Interviewer: The target is CdiI, a ribonuclease toxin immunity protein from Roseateles chitosanitabidus: MQIFPNVDSRVDEDWIVKEFFNYISEEDFVGCLSSIVNRDGCVLDEEYCLFPDLSPDGDFVGVKVGTFGNERIYSEAEFLVFLRAACGRYSEKHPEATVVISGLLSSMPWDASPGGLRSSCEF

The starting minibinder is: PSLQEAFREVAREELERVRALRRISARELLERGQAVHRRNLEIARERGELTERGKELARFYAYQFHQAALTGNPALLEPHL

In silico complex, binder last:
């Protein structure tokens, strides 16, 4: 059973990020999660999660998520909602991973971007 | 071979290596694309073709390499005509 069931790309505006998490949950959830929480991004087959610093064009803000040639950019806040939901649902189905997932989430360096702080300090 | 054909071959060979991995971090993928770019600039320099056009072409193949790896579409490395 997928961690985000009943994903319908025709009506679910968040289908791309849900499909991404469904795919990695079947293949290598903890490995991809580790790469995501460290902001190294994750590419698994044709599924990917990119951060702006690690995109070759560097022309977006937020988190870019893609599946089989379809992509969408999410704000970090939106992406974190889905990330935490995925972790909770995965932990429910895989209780043995709960400790490692909790550790990865608690270690996340997801704080205010330097751009925001820099704008405040440039008076 | 033409400069473009040489650049494409460098990118194609690296794409085959990346696709064999199934999973790679975006950081490592970016690093491999930068290596493709550096190799292609070296090829252009060795041929005396490190012109603005040659640099643009090298940048194009580094970008197409990343897109081909992300989408699983190796045709992005081929000329479109």
């Amino acid at each position: 059973m997928q961690i985000f069931p009943n994903v319908d790309s025709r009506v679910d505006e968040d289908w791309i990020v849900k499909e991404f998490f469904n795919y990695i949950s079947e293949e290598d959830f903890v490995g991809c999660l580790s790469s995501i929480v460290n902001r190294d991004g994750c590419v698994l087959d044709e599924e990917y999660c990119l951060f702006p610093d690690l995109s070759p064009d560097g022309d977006f803000v937020g988190v870019k998520v893609g599946t089989f040639g379809n992509e969408r950019i999410y704000s970090e806040a939106e992406f974190l909602v889905f990330l935490r939901a995925a972790c909770g649902r995965y932990s429910e189905k895989h209780p043995e991973a709960t400790v490692v997932i909790s550790g990865l989430l608690s270690s996340m360096p997801w704080d205010a971007s330097p751009g925001g702080l820099r704008s405040s300090c440039e008076f | 071979p033409s400069l473009q054909e040489a650049f494409r071959e460098v990118a194609r060979e690296e794409l085959e290596r990346v696709r064999a991995l199934r999973r790679i971090s975006a950081r490592e993928l970016l690093e491999r694309g930068q290596a493709v770019h550096r190799r292609n600039l070296e090829i252009a320099r060795e041929r005396g073709e490190l012109t603005e056009r040659g640099k643009e072409l090298a940048r194009f193949y580094a970008y197409q390499f990343h897109q081909a790896a992300l989408t699983g579409n190796p045709a992005l490395l081929e000329p479109h005509l």

Where do they meet?

Designer: The binder's loop after helix 1 lies along the target strand around Val43, making backbone hydrogen bonds. Binder Arg19, Arg22, Arg23 and Arg27 form salt bridges with the surrounding acidic residues. Binder Leu30, in helix 2, and His66 and Leu70, in helix 3, cover a nonpolar target patch that includes Tyr48, Leu50, Leu54 and Pro56. All structures and binding effects here are predictions, not experimental observations.

Interviewer: The starting design is our baseline. What does R19Y+L29Q do in the first round?

Designer: It is predicted to impair binding severely. Binder Arg19, in helix 1, pairs with target Glu46 and hydrogen-bonds to the Asp45 backbone, whereas uncharged tyrosine finds no lasting partner. Binder position 29 only grazes target Val43 either way. The lost arginine is the likelier cause, though the mutations are not separated.

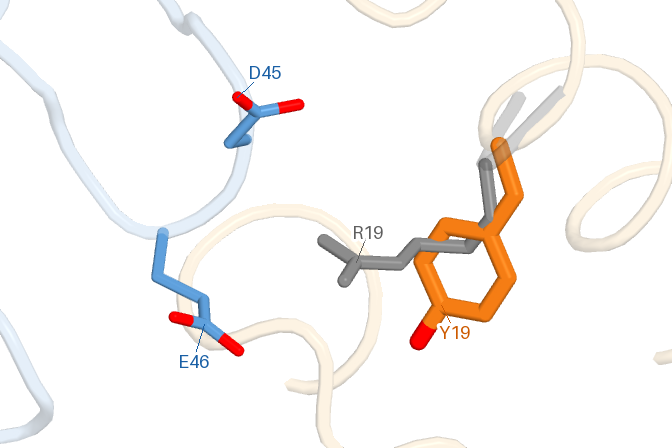
R19Y beside target Asp45 and Glu46, with the old side chain gray, the new one orange and target residues blue. Throughout, dashed lines are the polar contacts of just the one model drawn; a bond that most other predictions lack is treated as absent in the text.

Interviewer: What about R23H+A26R?

Designer: That pair is predicted to be very harmful. Binder Arg23 lies against target Gly31, Cys32 and Leu44 and pairs with Asp28, while binder Ala26 tucks against target Gly41 and Leu54. The variant cannot be placed reliably. Histidine may lack the necessary reach and charge, or arginine may crowd the alanine's space.

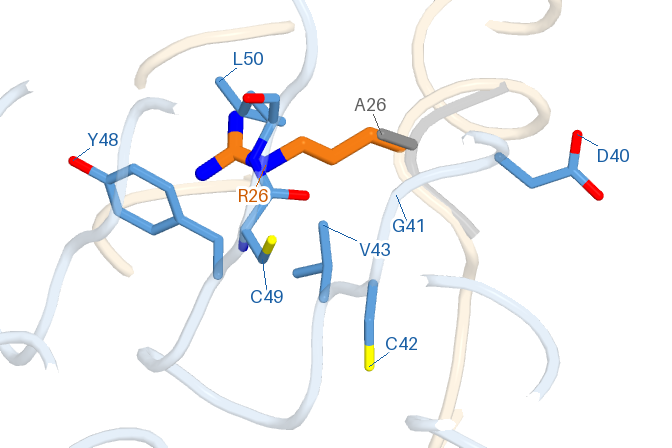
A26R, laid onto the baseline's pose, near target Asp40, Gly41, Val43 and Tyr48.

Interviewer: And R23Q+L70W?

Designer: Predicted binding is badly impaired, with no dependable bound arrangement. Glutamine removes the binder loop's charge opposite target Asp28. Tryptophan adds considerable bulk where binder Leu70 fits against target Val43, Tyr48 and Leu50. Either could be responsible.

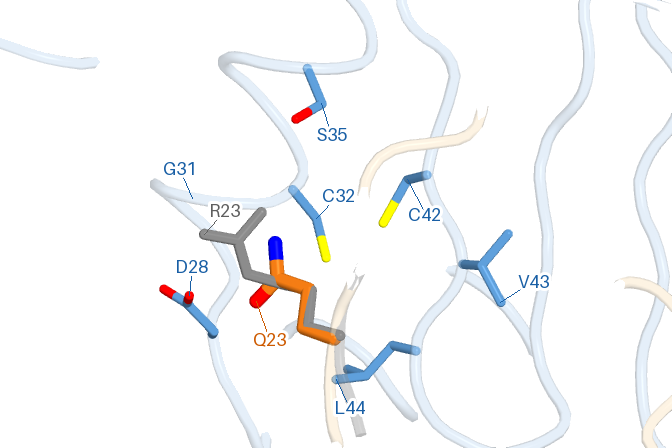
R23Q with target Asp28, Gly31, Cys32 and Leu44.

Interviewer: How does R19E+R22L fare?

Designer: It is predicted to do great harm. Binder Arg22, in the loop, bridges target Glu27 and Asp45, which leucine cannot do. Glutamate at binder position 19 would also face the like-charged target Glu46. A charge mismatch is plausible, but the variant's placement is too uncertain to show it.

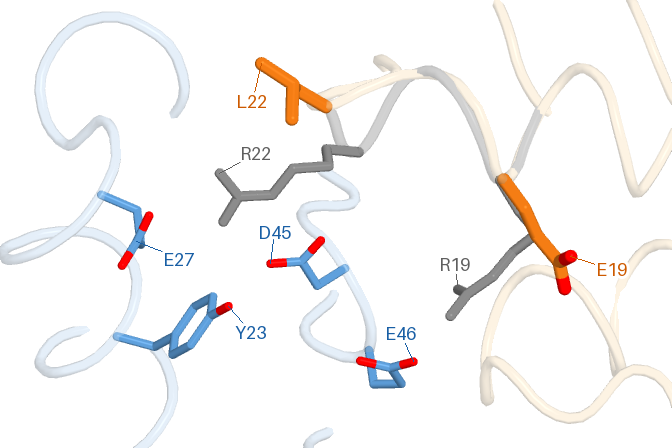
R19E+R22L, laid onto the baseline's pose, with target Tyr23, Glu27, Asp45 and Glu46.

Interviewer: What happens with R22I+L70R?

Designer: This is predicted to impair binding sharply. Isoleucine gives up binder Arg22's salt bridges, and the new arginine brings charge to the largely nonpolar target surface at Val43, Tyr48 and Leu50. No trustworthy complex emerges, so both explanations remain inferences.

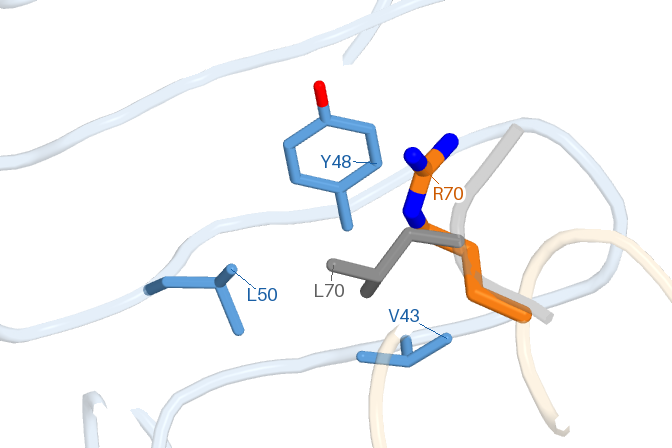
L70R beside target Val43, Tyr48 and Leu50.

Interviewer: R23L+I24W changes neighbours in the loop. What follows?

Designer: It is predicted to be harmful. Binder Leu23 loses the salt bridge to target Asp28 and only brushes Val43 and Leu44. Binder Trp24 keeps the backbone hydrogen bond to target Val43 without isoleucine's packing. Binder Leu29 now meets that valine, but binder Ser25 leaves target Asp40. More hydrophobic side chains apparently cannot replace the original fit.

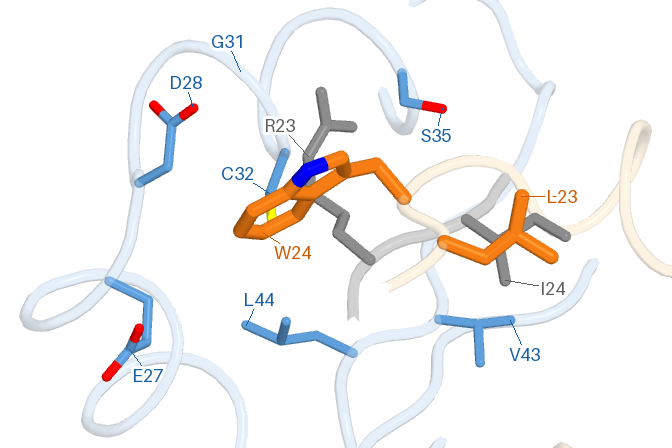
R23L+I24W with target Asp28, Gly31, Cys32, Val43 and Leu44.

Interviewer: What does A69G do?

Designer: It is predicted to improve binding and becomes the baseline. This helix 3 position hardly reaches the target with either residue. Elsewhere, binder Arg23 gains packing with target Cys42, and binder His37 and Ala62 with the target's terminal Phe123, while binder Ile24 loses its packing with target Val43. Glycine usually costs helix stability, but removing the methyl group may let the binder settle differently.

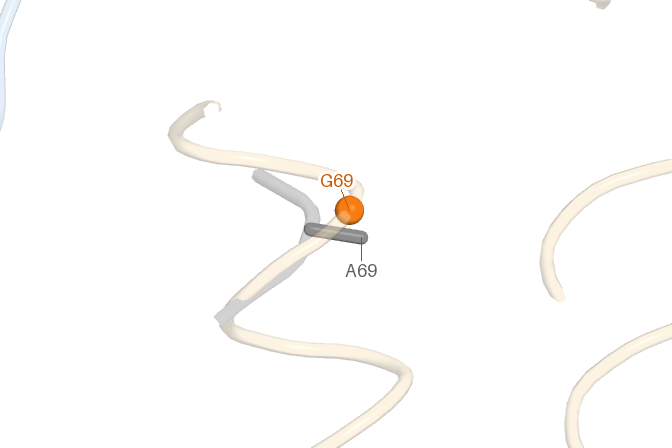
A69G, with no target residue close enough to be drawn.

Interviewer: And L30I on that baseline?

Designer: The mutation is predicted to impair binding. Binder Leu30 now touches target Leu54, Pro56, Cys121 and Phe123, and isoleucine retains only Leu54. Binder His37 and Ala62 also lose target Phe123. Branching nearer the backbone seems to suit this patch less well.

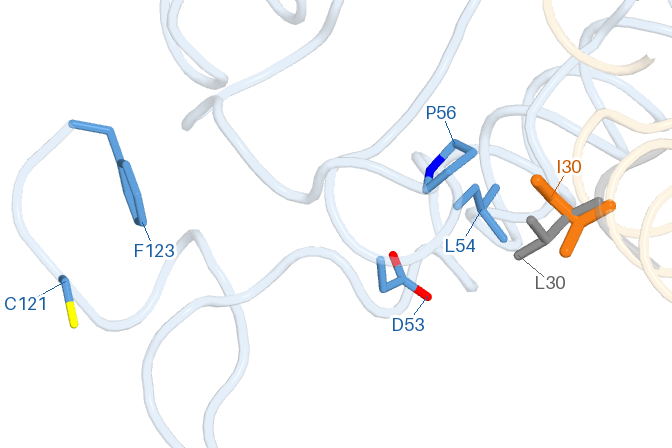
L30I among target Leu54, Pro56, Cys121 and Phe123.

Interviewer: How about I24F+L70I?

Designer: Together they are predicted to be harmful. The local contacts do not explain it: binder Phe24 adds packing with target Val43, and binder Ile70 still meets target Tyr48 and Leu50. However, binder Ala26 loses target Gly41 and Leu54, and binder Arg27 loses a hydrogen bond to the target Arg39 backbone, suggesting that the start of helix 2 shifts.

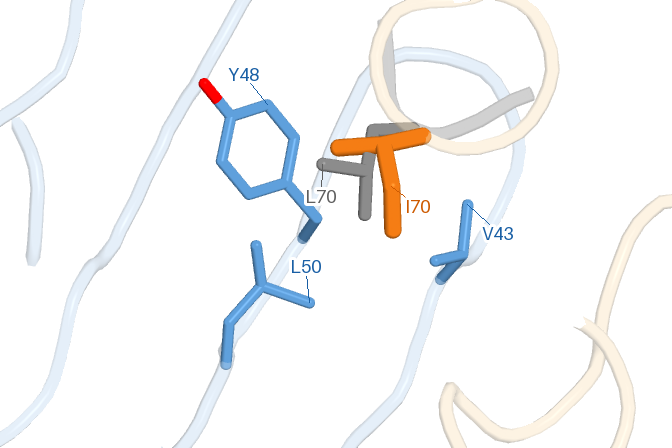
L70I beside target Val43, Tyr48 and Leu50.

Interviewer: What does R22M do by itself?

Designer: It is predicted to impair binding greatly. Methionine loses the salt bridges to target Glu27 and Asp45 and the backbone bond to Asp45, merely skimming Leu44. Binder Arg19 also lets go of target Asp45 and Glu46. A long side chain thus seems insufficient without the charge, which fits the earlier leucine and isoleucine variants.

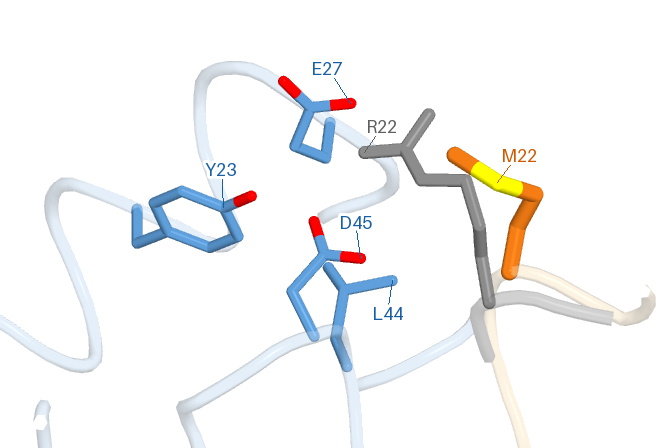
R22M with target Tyr23, Glu27, Leu44 and Asp45.

Interviewer: What comes of Y63F?

Designer: It is predicted to be harmless, with no gain, so the baseline stays. Binder Tyr63, in helix 3, rests against target Pro56 and Asp57. Phenylalanine touches them more lightly, suggesting that neither the hydroxyl nor close packing matters much here.

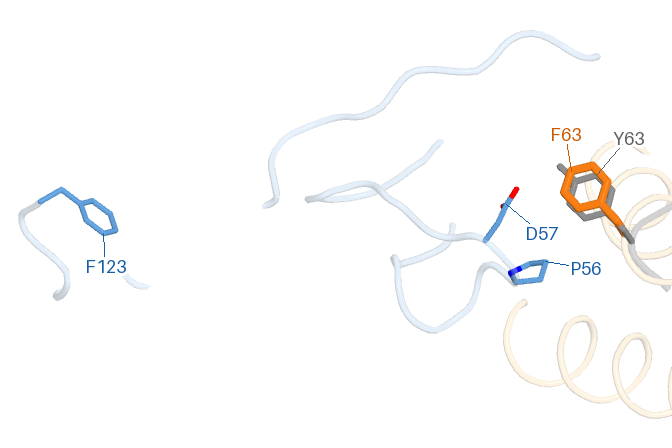
Y63F near target Pro56, Asp57 and Phe123.

Interviewer: And Y63F+L70K?

Designer: This combination is predicted to impair binding. Since Y63F alone is neutral, lysine is implicated. It keeps target Tyr48 and forms salt bridges with Asp57 and Glu71, but loses Leu50 and approaches the positive target Lys64. Binder Arg19 also loses its bonds. The new charge pairs apparently do not repay those costs.

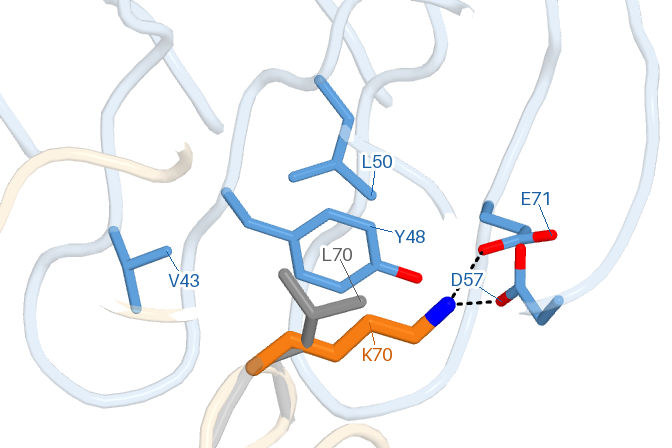
L70K with target Tyr48, Leu50, Asp57 and Glu71.

Interviewer: How does the round with E31R+H80E go?

Designer: The pair is predicted to be helpful, and both mutations join the baseline. Neither binder position, 31 in helix 2 or 80 in the tail, holds a target contact before or after. Binder Ile24 regains packing with target Val43, but the contacts explain little. Longer-range electrostatics or an effect on the binder's fold could contribute.

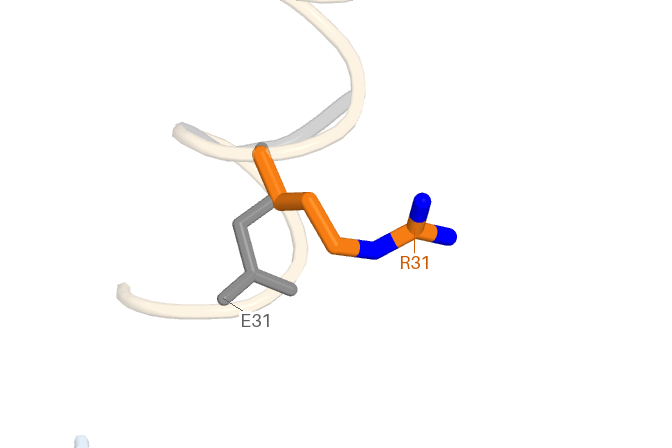
E31R, with no target residue near enough to be drawn.

Interviewer: What about H66F+P79Q?

Designer: Binding is predicted to improve, making this the baseline. Binder Phe66 meets target Pro56 and Phe123 just as histidine does, and its less polar ring may suit them better. Binder Leu30 loses target Pro56. Binder position 79 has no steady target partner, yet could act indirectly, so the credit belongs to the pair.

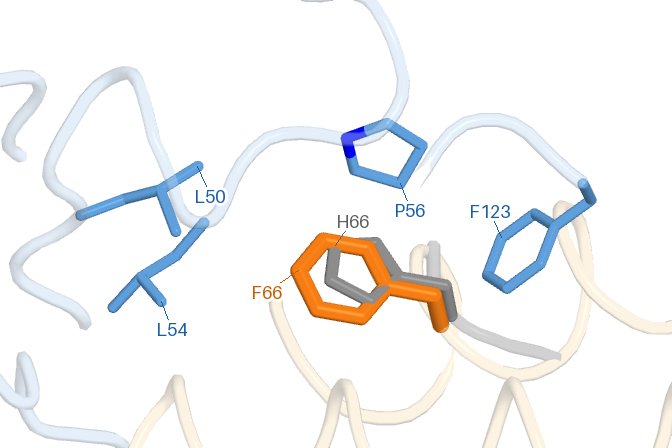
H66F among target Leu50, Leu54, Pro56 and Phe123.

Interviewer: What is the effect of Y63S?

Designer: It is predicted to be neutral, and the baseline keeps tyrosine. Serine gives up packing with target Pro56 and Asp57 but still hydrogen-bonds to Asp57 and touches Phe123. Neighbours may compensate: binder Leu30, Phe66 and Gln67 gain contacts with target Pro56, Leu50 and Asp57, respectively.

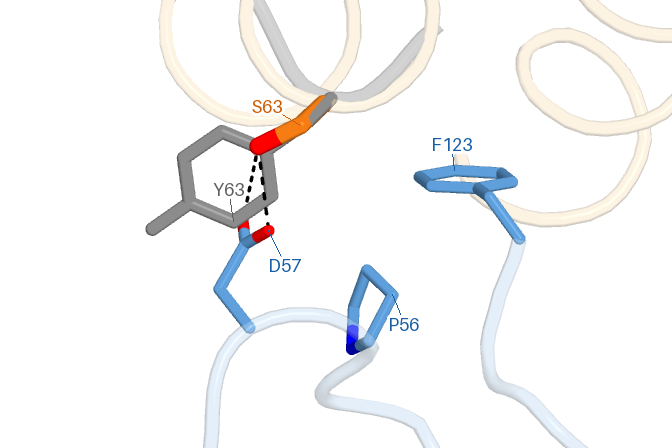
Y63S near target Pro56, Asp57 and Phe123.

Interviewer: And G33A+F66L?

Designer: These are predicted to be harmful together. Binder Leu66 keeps target Pro56 but loses Phe123, as do binder Leu30 and Ala62. Binder Ala33, in helix 2, now presses against that ring, and binder Gln34 bonds to the target Ser120 backbone. Lost aromatic packing or displacement by the added methyl could explain the result.

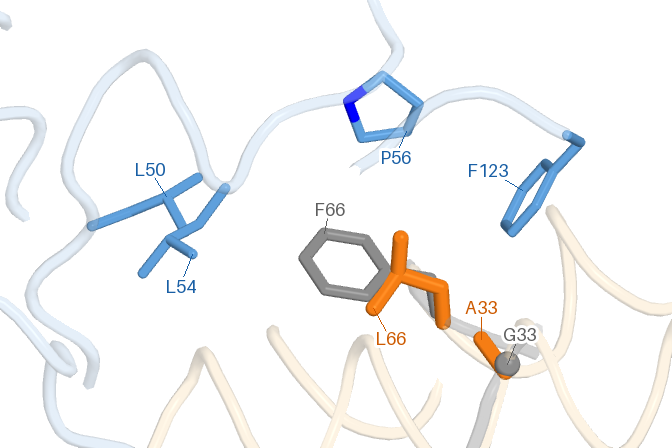
G33A+F66L with target Leu50, Leu54, Pro56 and Phe123.

Interviewer: What does L30Y+G69S give?

Designer: It is predicted to impair binding. Binder Tyr30 adds contacts with target Ser55, Pro56 and the Cys121 backbone, while binder Ser69 scarcely reaches the target and binder Arg59 loses target Phe123. The contacts offer no clear cause. Tyrosine may be too bulky, or serine may undo glycine's benefit.

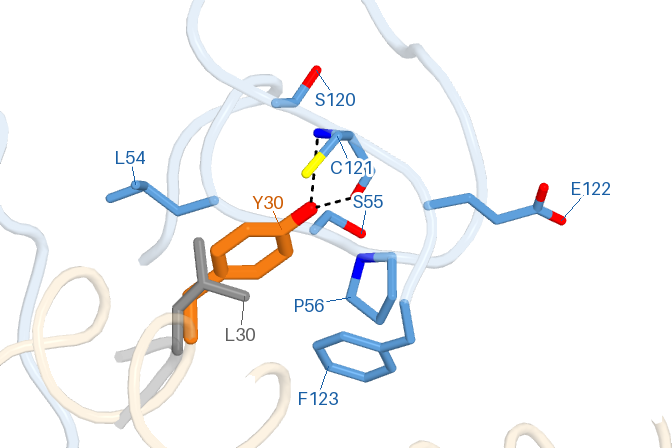
L30Y among target Leu54, Ser55, Pro56, Cys121 and Phe123.

Interviewer: Which design comes out best overall?

Designer: The one carrying E31R+H66F+A69G+P79Q+H80E, predicted to bind far better than the start: PSLQEAFREVAREELERVRALRRISARELLRRGQAVHRRNLEIARERGELTERGKELARFYAYQFFQAGLTGNPALLEQEL

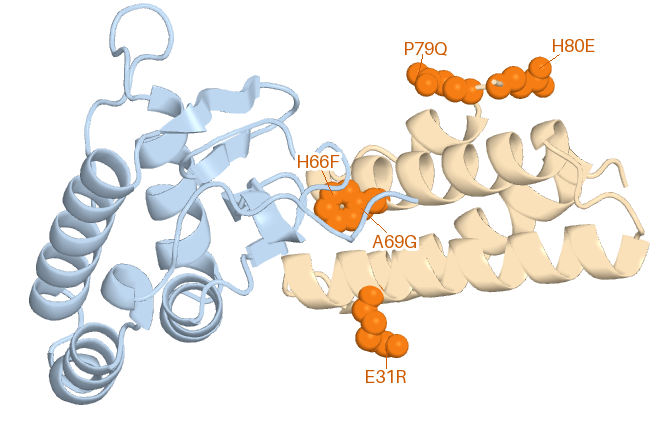
The final complex, with the target pale blue, the binder pale orange and side chains that differ from the start as orange spheres.

Interviewer: So what does this target want from a binder?

Designer: The predictions favor arginines facing its acidic residues. The clearest case is binder Arg22, opposite target Glu27 and Asp45. Paired mutations also support binder Arg19 and Arg23, opposite target Glu46 and Asp28. Binder Arg27 pairs with target Asp40 and Asp53, though it is never varied. Alongside these charges, the binder's backbone bonds to target Asp40, Val43 and Asp45.

They also favor well-fitted nonpolar side chains: binder Leu30 against target Leu54 and Phe123, binder Leu70 against target Tyr48 and Leu50, and probably an aromatic ring at binder position 66 against target Pro56 and Phe123. In the binder, glycine is preferred at 69, while 63 tolerates phenylalanine or serine. The predictions argue against removing the interface arginines, putting positive charge at 70 or using isoleucine at 30, and against assuming that an added contact means a better design.